An arginine on one strand of the target, next in sequence to a tryptophan, offers an antibody both a positive charge and a long side chain to lie against. Nearby, a helix presents a methionine and a leucine. The target is an ArsR family DNA-binding transcriptional regulator from Actinomycetes, possibly a single domain of it, and the binder is an antibody Fv. All structures and outcomes here are model predictions, untested by experiment.

Target: MSVDAVLGALADPTRRELLDVLAELGQASATTLGARLPVTRQAVMKHLLVLEQAGLVSSWRAGRQVLYQVESGPLEGASRYLSGLASSWDRRLAMLKRVAEQ

Starting antibody: VH: EVQLVESGGGLVQPGRSLTLSCGASGFTFSDYSMHWVRQAPGKGLEWVSGIIAIIDYIGYADSVKGRFIISRDNAKNSLYLHMRSLTAEDTALYYCAKVLSDGDDFDTYFDYWGQGTLVTVSS VL: QSVLTQPPSVSAAPGQKVAISCSGSTSYLRRNGASWYQQFPGTAPKLLLYDNNKRPSGIPDRFSGSKSGTSATLGITGLQTGDEAVYFCSTVDLKTLSALFGGGTKLTVL

Heavy- and light-chain residues carry the prefixes H: and L:, and target residues have none. Numbering runs sequentially along each chain, following no antibody scheme.

At the start, CDR-H3 meets the strand arginine, R61, through H:S101, H:D105 and H:Y109, while H:D104 pairs with R41. H:I54, H:I55, H:F106 and L:L97 cover the helical patch formed by M45, K46 and L49. Each trial modifies the best design so far and is judged against it.

## Trial 1: H:F106

H:F106V is strongly disfavored by the calculation. The CDR-H3 phenylalanine rests against M45 and L49, and with valine the antibody has no reliable predicted placement. Valine is also hydrophobic, but probably too short to cover the surface that the ring does. The starting design stays.

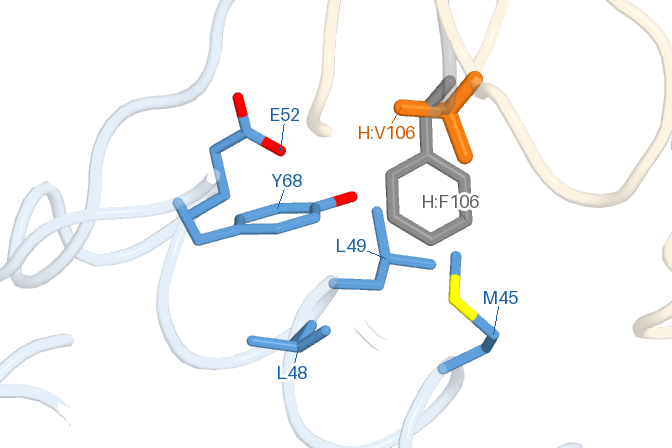
H:F106V overlaid on the earlier pose near M45 and L49, with the old side chain gray, the new one orange and target residues blue. Each close-up shows one of several predicted models, with close polar atoms joined by dashes; the text follows the consensus of the predictions, so the two can differ.

## Trial 2: H:G103

H:G103D is predicted to be beneficial. The glycine, in CDR-H3, has no lasting contact, whereas aspartate forms a salt bridge with R64 in a target loop. The antibody also shifts: H:Y57 reaches L49 and hydrogen-bonds to Q53, and H:D104 leans on R64. In exchange, H:D104 loses its bonds to R41 and Y68, and H:D105 its salt bridge to R61.

An acid suits this arginine-rich surface, though the gain may owe as much to the new pose as to the new pair. The mutation is carried forward.

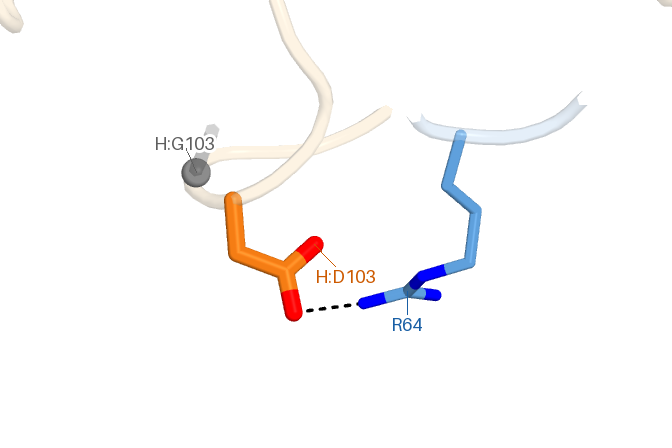
H:G103D beside R64, with the old binder laid onto the new pose.

## Trial 3: H:Y57, H:D107 and L:L97

H:Y57H + H:D107Y + L:L97V is predicted to be strongly deleterious and is dropped. Beforehand, H:Y57 in CDR-H2 and L:L97 in CDR-L3 both contact L49, the tyrosine also bonds to Q53, and H:D107 grazes R61. The variant has no dependable pose. Shrinking both partners of L49 could be responsible, as could removing an acid near R61.

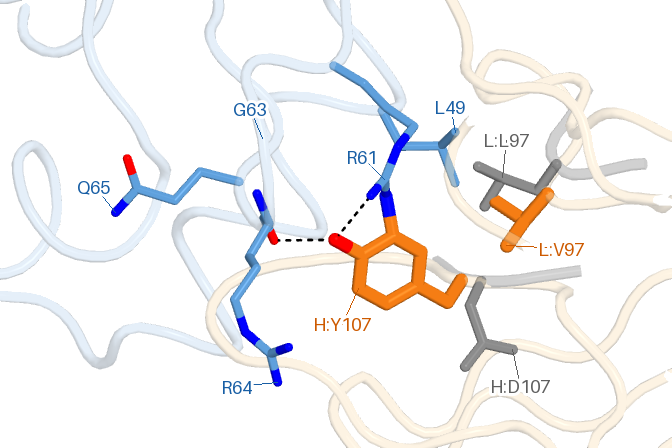
H:D107Y and L:L97V with target residues including L49, R61 and R64.

## Trial 4: H:S101

The calculation strongly disfavors H:S101R. In the current pose the serine makes no consistent contact. Arginine reaches R64, but brings its positive charge close to both R61 and R64, and the hydrogen bond from L:N32 to the R61 backbone disappears. Repulsion is a plausible cause in this setting. The serine stays.

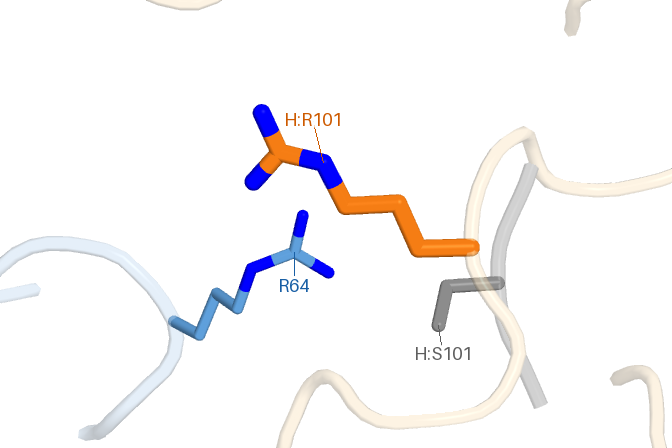
H:S101R next to R64.

## Trial 5: L:G33

L:G33H is favored by the calculation. This CDR-L1 glycine only brushes R61, while histidine lies against it and hydrogen-bonds to the backbone of G63. Around it, H:D107 gains a salt bridge with R61, and L:N32 exchanges its bond to the R61 backbone for another hydrogen bond to that residue. The H:D103 salt bridge and a backbone bond from H:D105, both to R64, are lost.

Enclosing R61 with a polar ring and an acid appears to outweigh those losses. This becomes the best design so far.

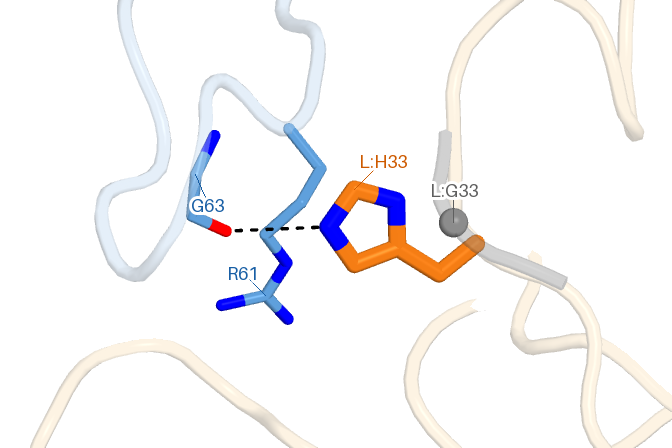
L:G33H with R61 and G63.

## Trial 6: H:S101

On the new background, H:S101R is predicted to be neutral. The arginine again replaces a serine without steady contacts and lies against R64, but it is no longer close to R61, and H:D103 recovers its bridge to R64. The nearby acids may now offset the added charge. The mutation is not kept, but it shows how much an outcome can depend on the surrounding residues.

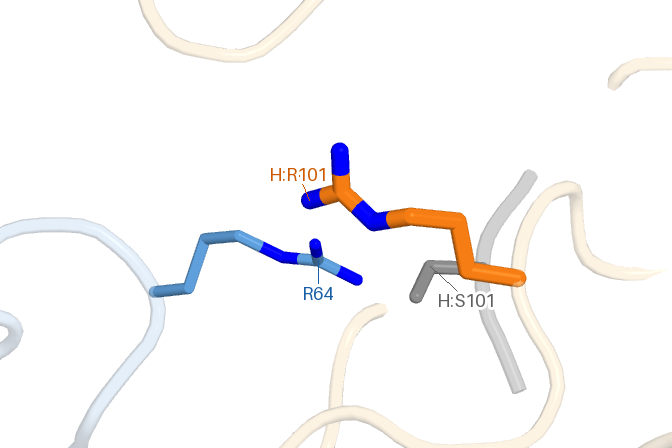
H:S101R and the target's R64.

## Trial 7: H:I58, H:S101, H:F106 and L:R31

H:I58L + H:S101R + H:F106Y + L:R31K is predicted to be beneficial, and all four are carried forward. H:L58, like the isoleucine, has no stable target contact, and H:R101 sits near the like charge of R64. H:Y106 keeps the phenylalanine's contact with M45 and its backbone hydrogen bond to R61. L:K31 likewise preserves packing against W60 and a backbone-to-backbone bond with R61.

The new hydrogen bond lies elsewhere, between the H:I54 backbone and Q42. The conservative replacements retain their contacts, but none of the four can be credited individually.

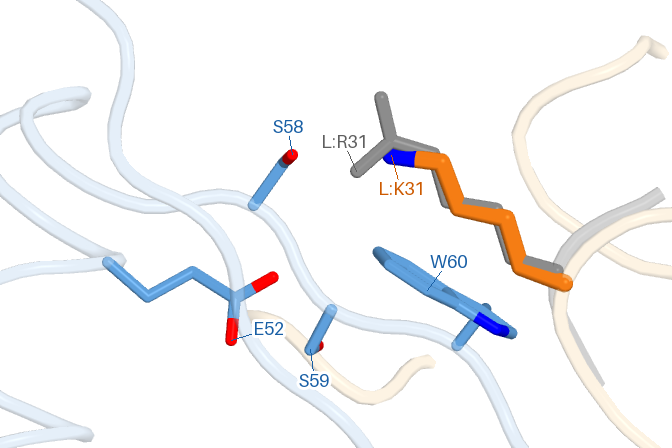
L:R31K near W60, with E52, S58 and S59.

## Trial 8: H:Y57, H:R101, H:D103 and H:D107

H:Y57T + H:R101F + H:D103Y + H:D107W is strongly disfavored, and the model cannot place it with confidence. In the best design so far, H:D103 pairs with R64, H:D107 pairs with R61, and H:Y57 covers L49. The variant relieves the like-charge approach at H:R101, but trades both acids for bulky rings and shortens the tyrosine to threonine. Lost charge pairing and crowding are both possible explanations. The set is discarded.

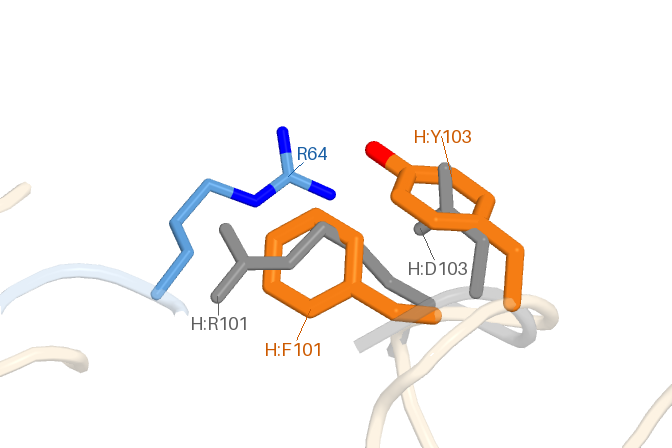
H:D103Y and H:R101F overlaid on the earlier pose beside R64.

## Trial 9: H:Y106

H:Y106N is predicted to be strongly deleterious. Tyrosine packs against M45 and bonds through its backbone to R61, whereas asparagine hardly reaches M45 and lacks that bond. L:N32 also loses its packing against R61. Together with the valine result, this suggests that the position needs a large ring, since neither a small hydrophobic nor a small polar residue replaces it. Tyrosine stays.

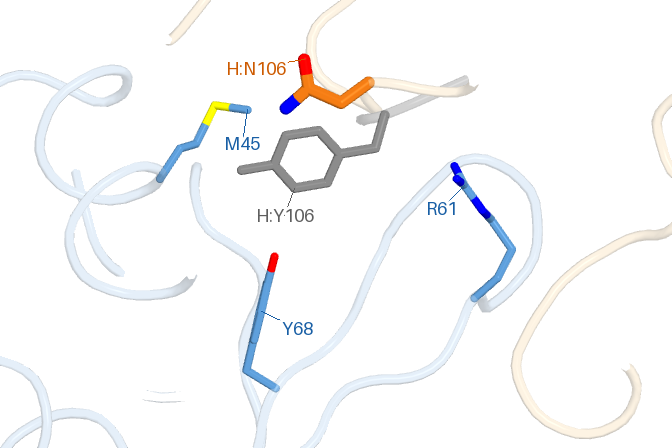
H:Y106N with M45, R61 and Y68.

## Trial 10: H:D105

H:D105N is neutral in the calculation. By now the aspartate forms a salt bridge with R41, bonds through its backbone to R61, and both touches V66 and hydrogen-bonds to its backbone. Asparagine keeps the R61 bond and trades the rest for packing and a hydrogen bond at R64. The charge therefore seems dispensable if a similarly sized polar group finds other partners. Aspartate is retained.

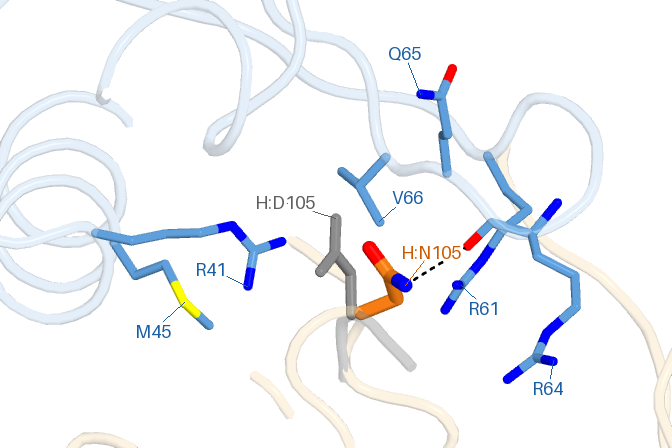
H:D105N among R41, R61, R64 and V66.

## Trial 11: H:D104, L:V92 and L:S98

The calculation favors H:D104W + L:V92L + L:S98A. None of these positions, in CDR-H3 and CDR-L3, contacts the target consistently before or after, so the contacts do not explain the gain. An effect on loop shape is conceivable. All three enter the best design so far.

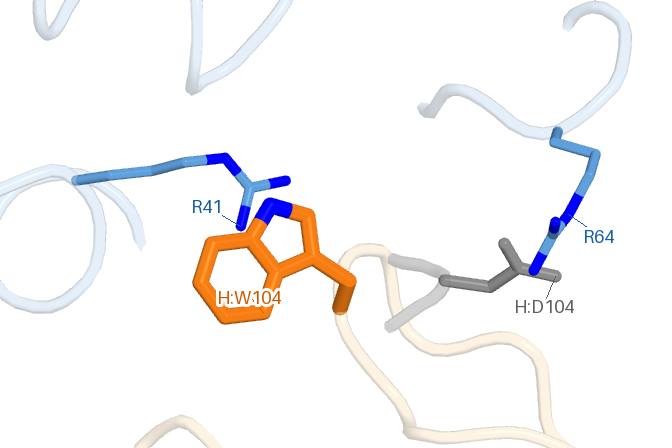
H:D104W with R41 and R64.

## Trial 12: L:L94

L:L94I is disfavored by the calculation and is not kept. Both leucine and isoleucine pack against W60 and V66 on the target's strands. However, the neighboring L:K95 loses its backbone hydrogen bond to Q53, and a regained H:D103 bridge to R64 does not make up the difference. Isoleucine branches closer to the backbone, which may nudge CDR-L3 out of position.

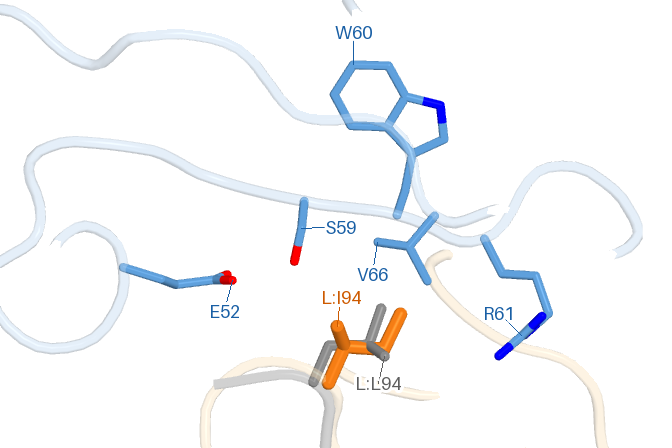
L:L94I with W60, V66 and neighboring target residues.

## Trial 13: H:D105, H:D107 and L:L94

H:D105L + H:D107V + L:L94V is predicted to be strongly deleterious. H:L105 touches M45 in place of the aspartate's polar links to R41, R61 and V66. H:V107 makes no steady contact where the acid bridged R61 and R64, and L:V94 leaves W60 and V66 to skim E52 and S59.

H:Y106 also abandons M45 and R61 for E52 and V66, while H:W104 settles against R61. These substitute contacts appear to be a poor exchange for the polar network, though the three mutations cannot be separated. None is kept.

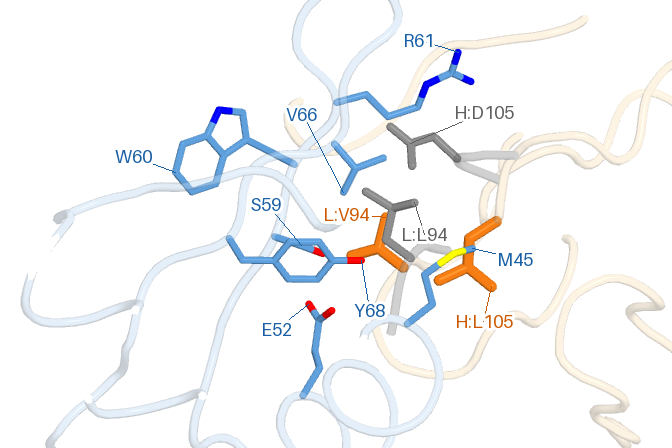
H:D105L and L:L94V with target residues including M45, W60, R61 and V66.

## Trial 14: H:Y57, H:Y106, L:L94 and L:T96

H:Y57L + H:Y106F + L:L94F + L:T96N is strongly disfavored and is set aside. H:L57 contacts K46 instead of L49. H:F106 holds M45 but loses the backbone bond to R61, L:F94 adds R61 to its contacts with W60 and V66, and L:N96 loses the threonine's faint touch on Q53. H:D103 again pairs with R64.

Phenylalanine at H:106 made that backbone bond in earlier designs, so the missing hydroxyl is not an obvious culprit. The changes at H:57 and L:94 may be disturbing the fit.

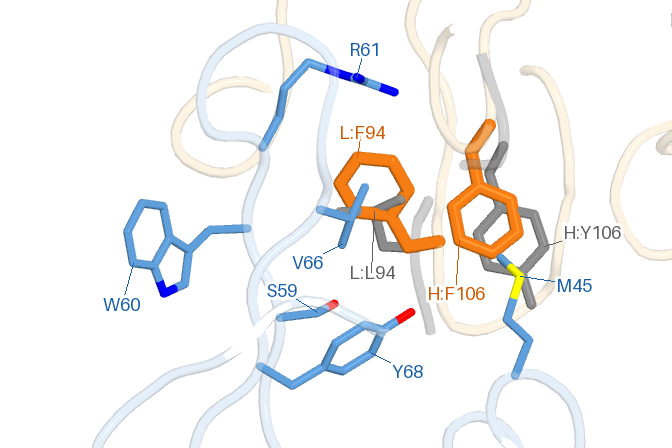
L:L94F and H:Y106F near M45, W60, R61 and V66.

## Trial 15: H:I55, H:R101 and L:K95

H:I55F + H:R101L + L:K95D is predicted to be strongly deleterious, with no trustworthy pose. Beforehand, H:I55 in CDR-H2 fits against M45 and K46, H:R101 lies against R64, and L:K95 contacts M1, E52 and Q53. Phenylalanine may crowd the helix, and aspartate would put a negative charge near E52, but neither is tested alone. The set is dropped.

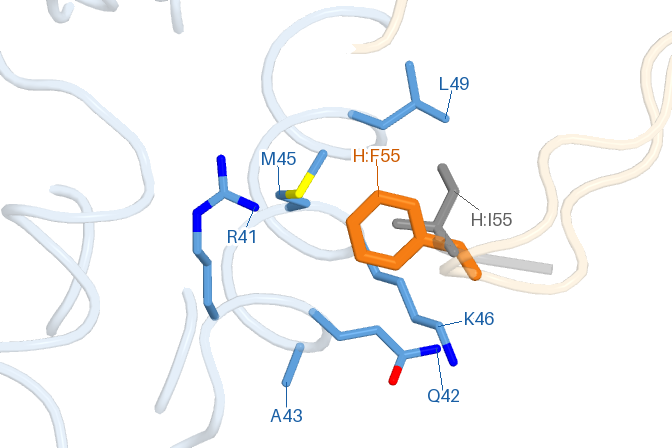
H:I55F overlaid on the earlier pose near M45, K46 and neighboring helix residues.

## The resulting design

The best design overall comes from trial 11. It carries H:I58L + H:S101R + H:G103D + H:D104W + H:F106Y + L:R31K + L:G33H + L:V92L + L:S98A. The calculation strongly favors it over the start and models its interface with confidence.

Final antibody: VH: EVQLVESGGGLVQPGRSLTLSCGASGFTFSDYSMHWVRQAPGKGLEWVSGIIAIIDYLGYADSVKGRFIISRDNAKNSLYLHMRSLTAEDTALYYCAKVLRDDWDYDTYFDYWGQGTLVTVSS VL: QSVLTQPPSVSAAPGQKVAISCSGSTSYLRKNHASWYQQFPGTAPKLLLYDNNKRPSGIPDRFSGSKSGTSATLGITGLQTGDEAVYFCSTLDLKTLAALFGGGTKLTVL

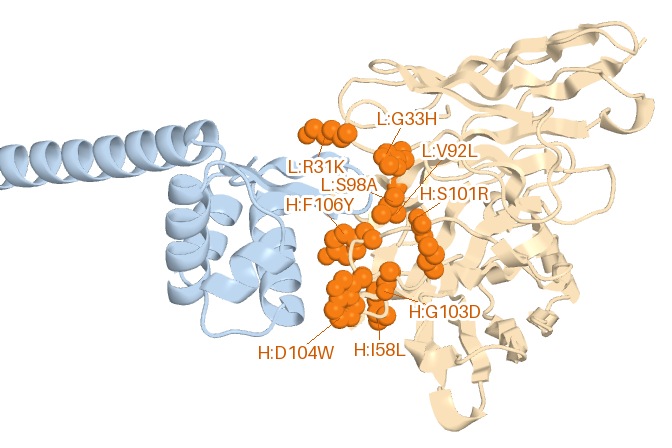
The whole final complex, with the target pale blue, the binder pale orange and side chains that differ from the start shown as orange spheres.

## What this target wants

The predictions favor enclosing R61 with acidic and polar groups: aspartate at H:107, asparagine and histidine at L:32 and L:33, and backbone bonds from H:105, H:106 and L:31. Aspartate or asparagine serves at H:105. Aspartate at H:103 is favored over glycine, although its bridge to R64 comes and goes.

On the helix, the clearest preference is for an aromatic ring at H:106 against M45. H:I54, H:I55, H:Y57 and L:L97 complete the hydrophobic cover of M45 and L49, though none is tested singly. Leucine is preferred at L:94 against W60 and V66, with L:K95 beside E52 and Q53.

The predictions argue against small residues at H:106, isoleucine at L:94, and added positive charge close to both R61 and R64. Combinations that replace the arginine-facing acids with hydrophobic residues are also consistently disfavored.